Recognition of an acyl carrier protein by an antibody Fv

The target is an acyl carrier protein from Chromatiales. Its site spans helices and an adjoining loop, with charged residues around a hydrophobic patch.

Target sequence: MNERDLETAVLRALERAAGGLGDRPIEPERPLAEQFDLDSDRFFAILARETGIDIPVAERAKLVTLSACLDYLSGDLSA

Starting Fv: VH: EVQLVESGGGLVQPGGSLRLSCAASGFTFSNSEMHWVRQAPGKGLEWVGLIDTSNRNTIYDPKFQDRATISADNSKNTAYLQMNSLRAEDTAVYYCARFVSTYRLYWGQGTLVTVSS VL: DIQMTQSPSSLSASVGDRVTITCRASRDIGIWLNWYQQKPGKAPKVLIYYANSLQEGVPSRFSGSGSGTDYTLTISSLQPEDFATYYCLQLLDDPATFGQGTKVEIK

Folding the sequences together gives this model.
């Protein structure tokens, strides 16, 4: 799964777990739960299913922004 | 910090070849999507192609596919663009870029290639 | 390939003017549209991503709008530092393609 596929998967999971995104801007470094009415459990369930990547509960507390999610899924810890 | 330094530009004759280098630092190069973009003097930006350094898959704009080769050496954190059969219209500044996401595209400073008799 | 048609090719405006630049895609590209600013001798700098999301550190006078095939970059009150060339870029499909650019000159 390339970088654009991962980005698409995260945005899709966010849209589904927030009941739609509308035309609102997305701030990649701001907590997603502050930007959207986000069901976090549903978000991570959809994201793990769509990517096939395991997201342990311990990691979820760190994955609060779009950038953090993408970095975790890509395996790029130095970004 | 992410740094990308292009080199290998200069004067070449029509019909010749050139190999550009993009030396990378500040990130995990071996799991990266590296792009090449060029810009002719006074003209717009033009995408050449990319390489996924994790699996060596490449994608090219069709207009370059017959004469451009993008490669990478993960032991040197370096991406390459080989251009063959150069023509005057290939005169441009060539940039490499690291694609992390649509909002995190990091550019090098560019290297000038001049194709002239 | 997805063609991006950008207009105008150039414009001149005074400090404080509202500036509007448009891009049209040859097919629906959704949110996968970036706007870039490029100053002479420099690499491009992203201003807007996801069609309407403002990059961190970019002044709020810049905004993006549009969806489907028609996209707009707006500078609400032009400043002297906004002298540059602006490009749209589609990232939906390979090859990634740029608009031809819009040169903004300040009087």
């Amino acid at each position: 799964m390339n970088e654009r596929d991962l980005e698409t998967a995260v945005l899709r999971a966010l849209e589904r777990a927030a009941g739609g995104l509308g035309d609102r801007p997305i701030e990649p470094e701001r907590p997603l739960a502050e930007q959207f009415d986000l069901d976090s459990d549903r978000f991570f369930a959809i994201l793990a299913r769509e990517t096939g990547i395991d997201i342990p509960v311990a990691e979820r507390a760190k994955l609060v922004t779009l950038s953090a999610c993408l970095d975790y899924l890509s395996g790029d810890l130095s970004a | 910090e992410v740094q990308l330094v292009e080199s290998g530009g200069g004067l070449v004759q029509p019909g010749g070849s050139l190999r550009l280098s993009c030396a990378a630092s500040g990130f995990t190069f071996s799991n990266s999507e590296m792009h090449w973009v060029r810009q002719a003097p006074g003209k717009g930006l033009e995408w050449v192609g990319l390489i996924d350094t994790s699996n060596r898959n490449t994608i090219y704009d069709p207009k370059f596919q017959d004469r451009a080769t993008i490669s990478a050496d993960n032991s040197k954190n370096t991406a390459y663009l080989q251009m063959n059969s150069l023509r005057a219209e290939d005169t441009a500044v060539y940039y490499c870029a690291r694609f992390v996401s649509t909002y995190r595209l990091y550019w090098g400073q560019g290297t000038l290639v001049t194709v002239s008799s | 390939d997805i063609q991006m048609t950008q207009s105008p090719s150039s414009l001149s405006a005074s400090v404080g003017d509202r500036v509007t630049i448009t891009c049209r895609a040859s097919r629906d590209i959704g949110i996968w549209l970036n706007w870039y600013q490029q100053k002479p001798g420099k690499a491009p700098k992203v201003l807007i991503y996801y069609a309407n999301s403002l990059q961190e550190g970019v002044p709020s006078r810049f905004s993006g709008s549009g969806s489907g095939t028609d996209y707009t970059l707006t500078i609400s009150s032009l400043q002297p530092e906004d002298f540059a060339t602006y490009y749209c870029l589609q990232l939906l499909d390979d090859p990634a393609t740029f608009g031809q650019g819009t040169k903004v000159e300040i009087k």

All structures and outcomes here are computed predictions, untested by experiment. Numbering is sequential along each chain, and each variant is compared with the parent, the best design so far.

The first variant is light-chain Ser53Tyr/Leu92Trp. Ser53 rests against target Pro25 and hydrogen-bonds to the backbone of target Ile26, while Leu92 grazes target Arg4. Scoring the pair suggests much poorer predicted binding. No reliable complex emerges, perhaps because one or both rings lack room.

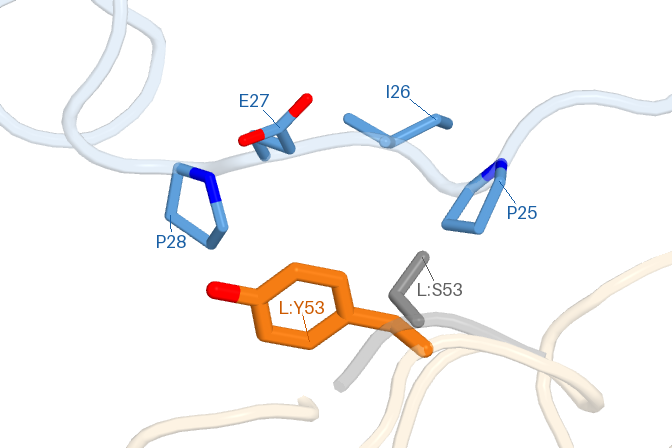
Light-chain Ser53Tyr near target Pro25 and Ile26, with the old side chain gray, the new one orange and target residues blue. Each close-up shows one of several predicted models, with close polar atoms joined by dashes; a bond that most other predictions lack is treated as absent in the text.

Heavy-chain Tyr103Leu comes with light-chain Trp32Phe. Tyr103 covers target Pro28, Leu66 and Leu70 and hydrogen-bonds to target Ser67; Trp32 lies against target Glu7, Thr8 and Leu11. There is reason to expect far weaker binding. The Fv cannot be placed with confidence, and the smaller side chains may bury too little surface.

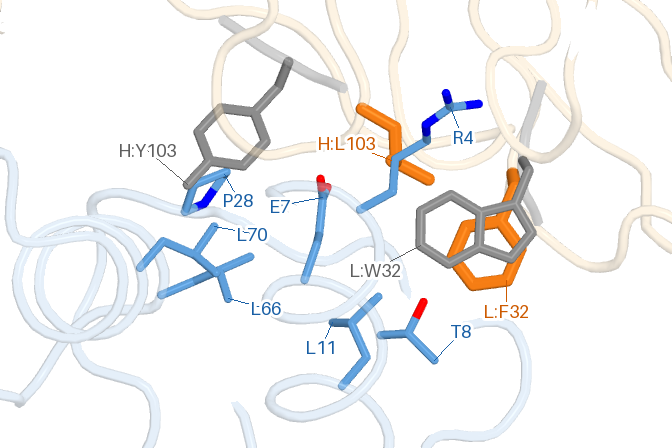
Heavy-chain Tyr103Leu and light-chain Trp32Phe, overlaid on the parent's pose near target Leu11, Pro28 and Leu66.

Heavy-chain Phe99Leu and light-chain Asp94Asn alter two partners of target Arg4, a ring that touches it and a carboxylate that pairs with it. The predicted verdict on binding is strongly unfavorable. No dependable arrangement results, and either loss could be responsible.

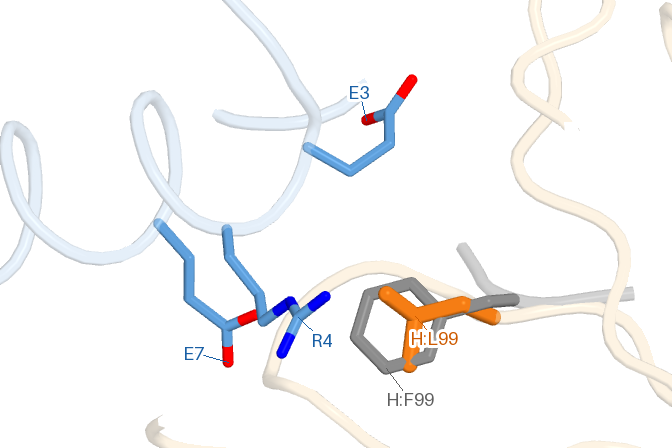
Heavy-chain Phe99Leu, overlaid on the parent's pose near target Arg4.

Light-chain Tyr49Met/Asn52His replaces a framework tyrosine touching target Pro28 and an asparagine hydrogen-bonded to the backbone of target Asp23. In this variant, modelled binding is weaker than in the parent. His52 keeps the hydrogen bond, but Met49 makes no lasting contact, and heavy-chain Arg98 loses its salt bridge to target Asp76. A flat ring probably suits the proline better than a flexible chain.

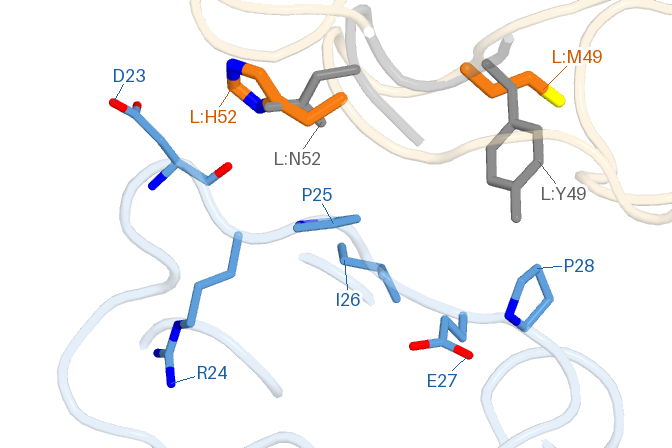
Light-chain Tyr49Met/Asn52His beside target Asp23 and Pro28.

Heavy-chain Thr102Asn and light-chain Tyr50Arg change two hydrogen-bond partners of target Glu7; Tyr50 also lies against target Leu11, Ile26 and Leu66. Scoring them suggests much poorer predicted binding. The complex becomes uncertain. Arginine could complement the glutamate, but may fit badly among its nonpolar neighbors.

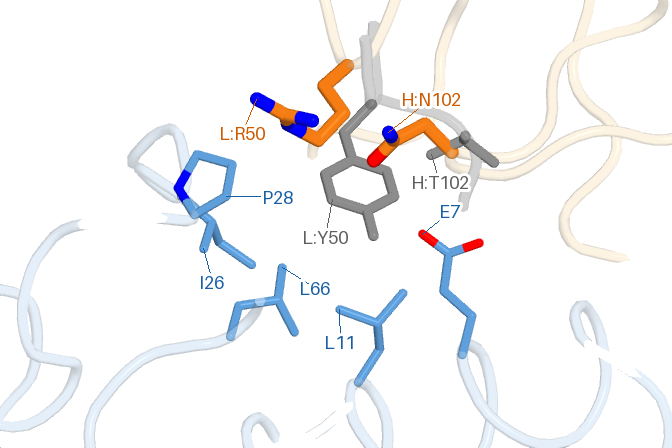
Heavy-chain Thr102Asn and light-chain Tyr50Arg near target Glu7, Leu11 and Ile26.

Heavy-chain Arg104Lys changes the cation in a salt bridge with target Asp71. The mutation is expected to weaken binding. The bridge survives and heavy-chain Glu33 gains contact with target Arg4, so the contacts do not explain the decline.

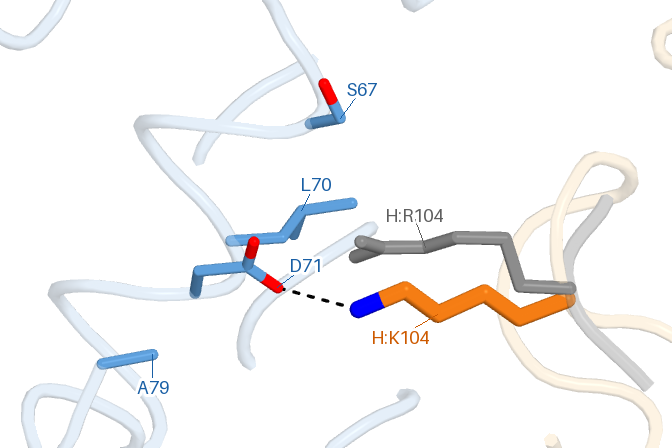
Heavy-chain Arg104Lys beside target Asp71.

Heavy-chain Tyr103Gln/Arg104His replaces both the ring over the target's hydrophobic patch and the partner of target Asp71. For this pair, the computed binding verdict is strongly unfavorable. No convincing complex forms, plausibly because glutamine offers little nonpolar surface and histidine is mostly uncharged.

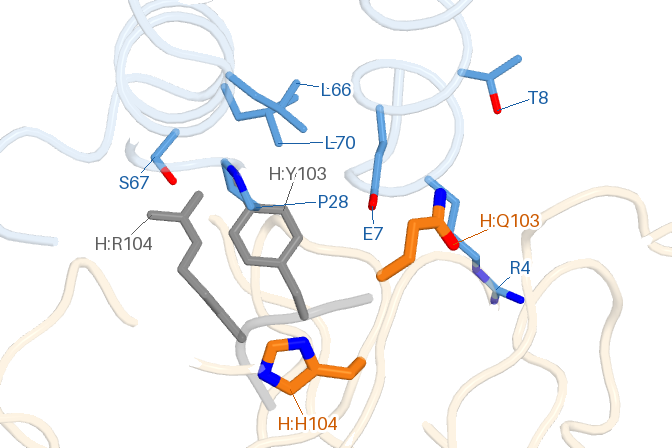
Heavy-chain Tyr103Gln/Arg104His, overlaid on the parent's pose near target Pro28, Leu66 and Leu70.

Heavy-chain Asn31Leu/Arg104Lys alters the same salt bridge and an asparagine hydrogen-bonded to the backbone of target Ser74. Here the predicted bond with the target is weaker than the parent's. Leu31 makes a backbone hydrogen bond with target Glu3 instead, and Lys104 keeps the bridge. The lysine, unfavorable alone, may account for the result.

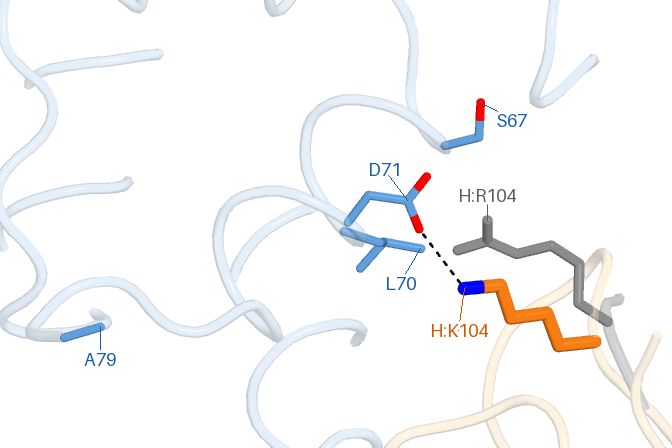
Heavy-chain Arg104Lys near target Leu70 and Asp71.

Heavy-chain Arg104Gln makes the partner of target Asp71 neutral. Scoring it suggests much poorer predicted binding. The Fv has no reliable placement, whereas it had one with lysine, which implies that positive charge matters here in this parent.

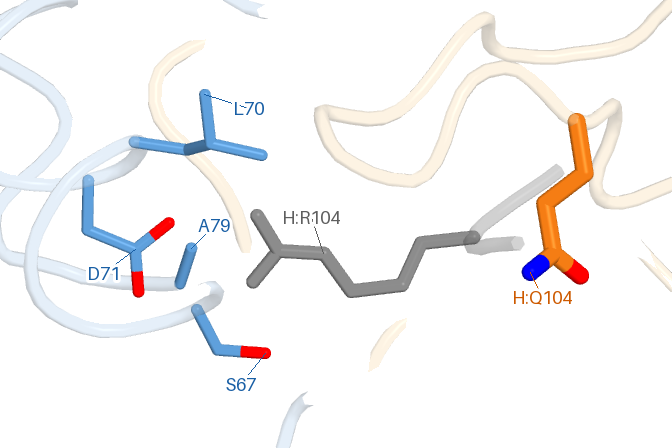
Heavy-chain Arg104Gln, overlaid on the parent's pose near target Asp71.

Heavy-chain Ser101Asn/Arg104Asn changes that arginine along with a serine that brushes target Glu7 and Leu70. There is reason to expect far weaker binding. The complex is again ill defined, and the missing charge may be explanation enough.

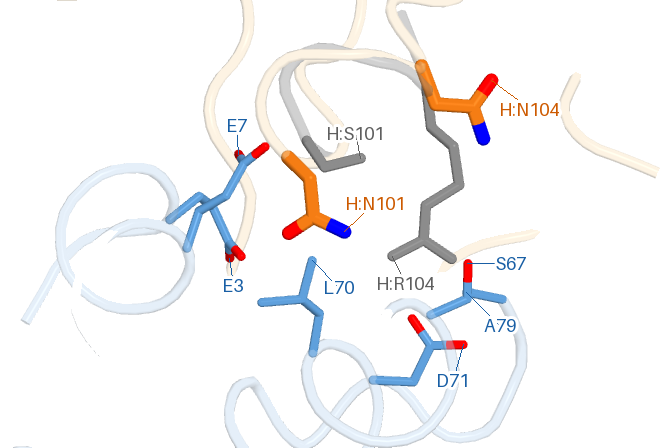
Heavy-chain Ser101Asn/Arg104Asn, overlaid on the parent's pose near target Glu7, Leu70 and Asp71.

In heavy-chain Thr28Met/Thr102Trp, the first threonine skims target Asp76 and Ser78, and the second hydrogen-bonds to target Glu7 through backbone and side chain. The predicted binding verdict is favorable, and this variant becomes the parent. The Fv shifts: Trp102 keeps the backbone bond and covers target Pro28, Leu66, Ser67 and Leu70, while heavy-chain Tyr103 moves to target Arg4, Glu7 and Thr8. Heavy-chain Arg98 releases target Asp76. Met28 has no lasting contact, so burial of the broad indole is the likelier cause, though it is not tested alone.

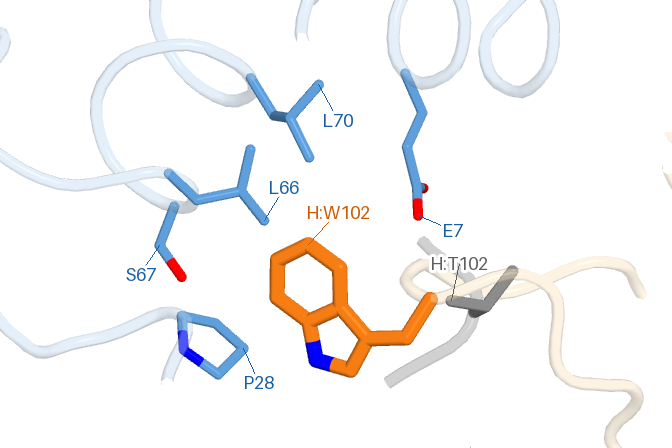
Heavy-chain Thr102Trp with target Glu7, Pro28, Leu66 and Leu70.

Light-chain Asn52Tyr replaces a residue that now touches target Pro25 as well as bonding to the backbone of target Asp23. In this variant, modelled binding is about as strong as in the parent, which is retained. The ring lies along target Asp23, Arg24 and Pro25, perhaps offsetting hydrogen bonds lost here and at target Asn2 and Thr8.

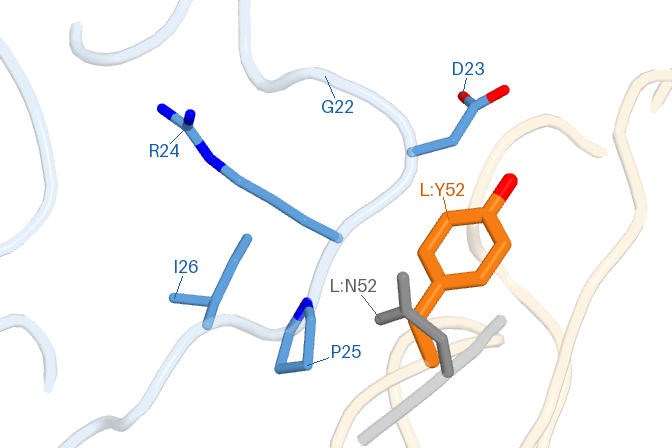
Light-chain Asn52Tyr beside target Asp23, Arg24 and Pro25.

Heavy-chain Trp102Ile/Tyr103Ser exchanges the rings lying, respectively, on the hydrophobic patch and on target Arg4, Glu7 and Thr8. Scoring the pair suggests much poorer predicted binding. No trustworthy complex remains, probably because the smaller residues cannot span these surfaces.

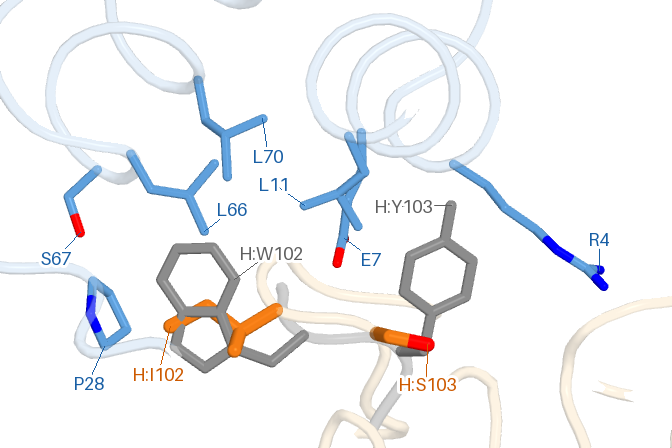
Heavy-chain Trp102Ile/Tyr103Ser near target Arg4, Glu7, Pro28 and Leu66.

Heavy-chain Glu33Tyr/Trp102Tyr changes the same tryptophan and a glutamate that hydrogen-bonds to target Asn2 and pairs with target Arg4. These mutations are expected to weaken binding. The Fv shifts, Tyr33 touches both target residues without those polar bonds, and Tyr102 keeps only its backbone bond to target Glu7. New salt bridges from heavy-chain Arg98 and Arg104 apparently fail to compensate.

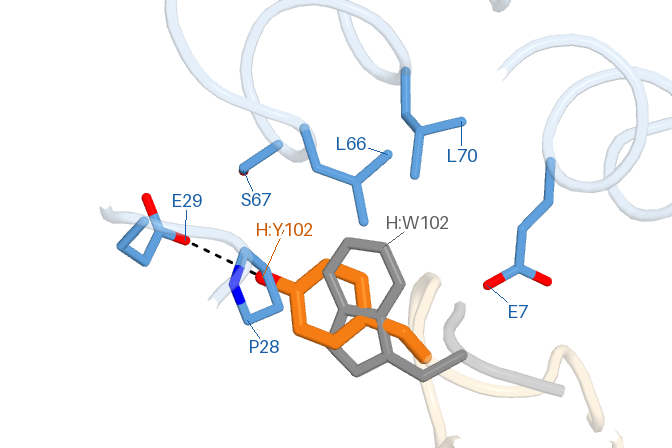
Heavy-chain Trp102Tyr near target Glu7, Pro28 and Leu70.

Heavy-chain Ser101Arg lengthens a residue that only just reaches target Glu3, Glu7 and Leu70. The computed binding verdict is favorable, and the mutation is carried forward. Arg101 forms salt bridges with target Glu3 and Asp71 and leans on target Leu70. Its long stem and charged tip seem well matched to a leucine flanked by acids.

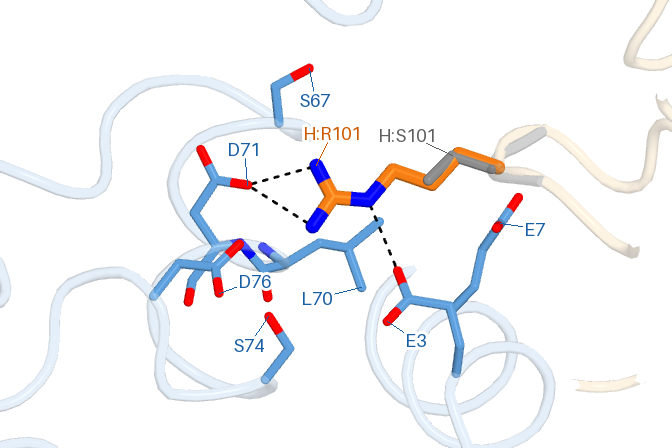
Heavy-chain Ser101Arg with target Glu3, Leu70 and Asp71.

Heavy-chain Arg101Thr and light-chain Tyr50Asn replace that arginine and the tyrosine contacting target Glu7, Leu11 and Ile26. In this variant, predicted binding is far weaker than in the parent. The Fv finds no clear position; both replacements may be too short to reach the former partners.

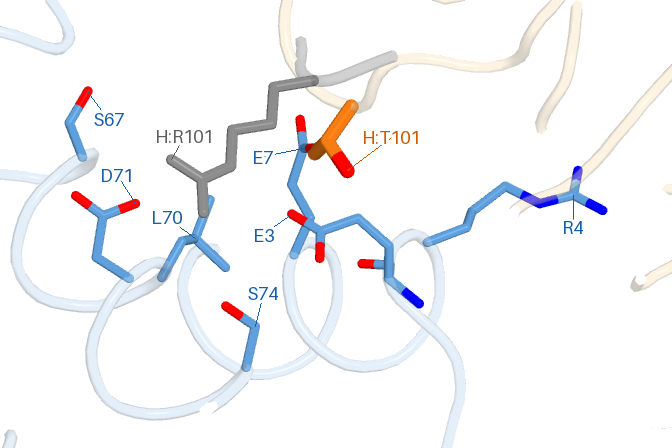
Heavy-chain Arg101Thr, overlaid on the parent's pose near target Glu3, Leu70 and Asp71.

Light-chain Tyr50Asp/Leu91Val changes the same tyrosine and a leucine whose backbone hydrogen-bonds to target Arg4. Scoring them suggests much poorer predicted binding. No reliable structure results. Losing the ring and placing an acid near target Glu7 is a plausible cause, though valine may contribute.

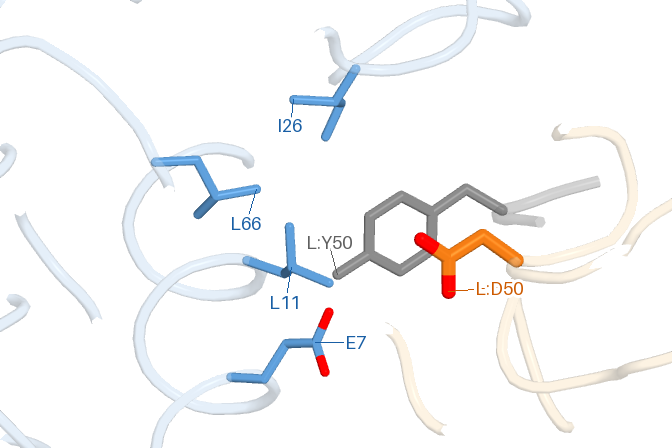
Light-chain Tyr50Asp near target Glu7, Leu11 and Ile26.

Heavy-chain Met28Thr reverts a residue without lasting contacts, while light-chain Asn52Tyr again replaces the partner of target Asp23 and Pro25. There is reason to expect stronger binding, and both mutations are kept. Tyr52 lies along target Asp23, Arg24 and Pro25. Heavy-chain Asn31 gains a backbone bond with target Glu3, and heavy-chain Asp52 meets target Asn2 but nears the like-charged target Asp5. Heavy-chain Glu33 loses its bond to target Asn2, and heavy-chain Arg101 its bridge to target Glu3. Since the tyrosine alone was neutral earlier, the gain may depend on the reversion or on Arg101; the contacts do not settle this.

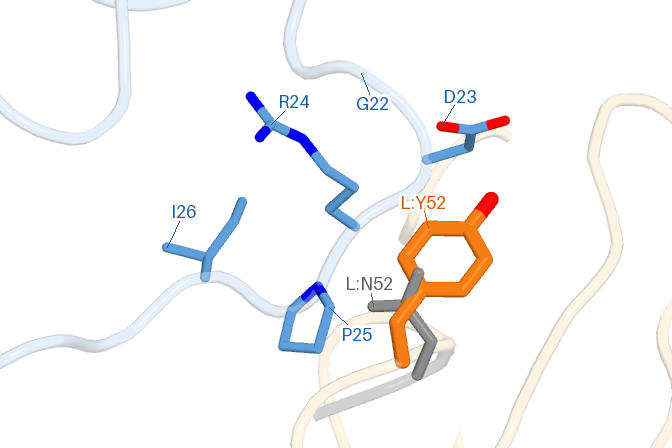
Light-chain Asn52Tyr alongside target residues Gly22 to Ile26.

This last variant is the best overall, carrying heavy-chain Ser101Arg/Thr102Trp and light-chain Asn52Tyr. Its interface is confidently modelled, and its predicted binding is far better than that of the starting Fv.

Final Fv: VH: EVQLVESGGGLVQPGGSLRLSCAASGFTFSNSEMHWVRQAPGKGLEWVGLIDTSNRNTIYDPKFQDRATISADNSKNTAYLQMNSLRAEDTAVYYCARFVRWYRLYWGQGTLVTVSS VL: DIQMTQSPSSLSASVGDRVTITCRASRDIGIWLNWYQQKPGKAPKVLIYYAYSLQEGVPSRFSGSGSGTDYTLTISSLQPEDFATYYCLQLLDDPATFGQGTKVEIK

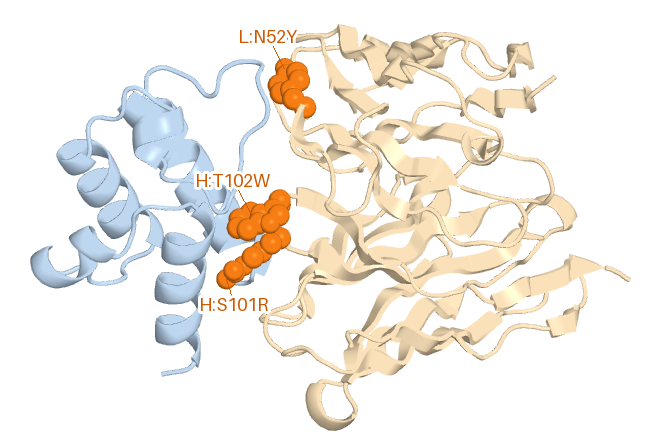
The final complex, with the target pale blue, the Fv pale orange and side chains that differ from the start as orange spheres.

The predictions favor an aromatic core: heavy-chain Trp102 over target Pro28, Leu66 and Leu70, heavy-chain Tyr103 along target Arg4, Glu7 and Leu11, and light-chain Tyr50 bonding to target Glu7 while covering nearby nonpolar residues. Light-chain Trp32 and Tyr49 and heavy-chain Phe99 extend this core, although the evidence for all these rings comes from paired mutations. Around it they favor complementary charge, with heavy-chain Glu33 at target Arg4 and an arginine at target Asp71, supplied first by heavy-chain position 104 and finally by 101. Along the target loop, the favored design has a small hydrogen-bonding serine at light-chain 53 and a tyrosine at light-chain 52, whose value appears to depend on context. The changes they disfavor include shrinking the core rings, putting a charge at light-chain 50, neutralizing the partner of target Asp71, and enlarging light-chain 53 and 92 together.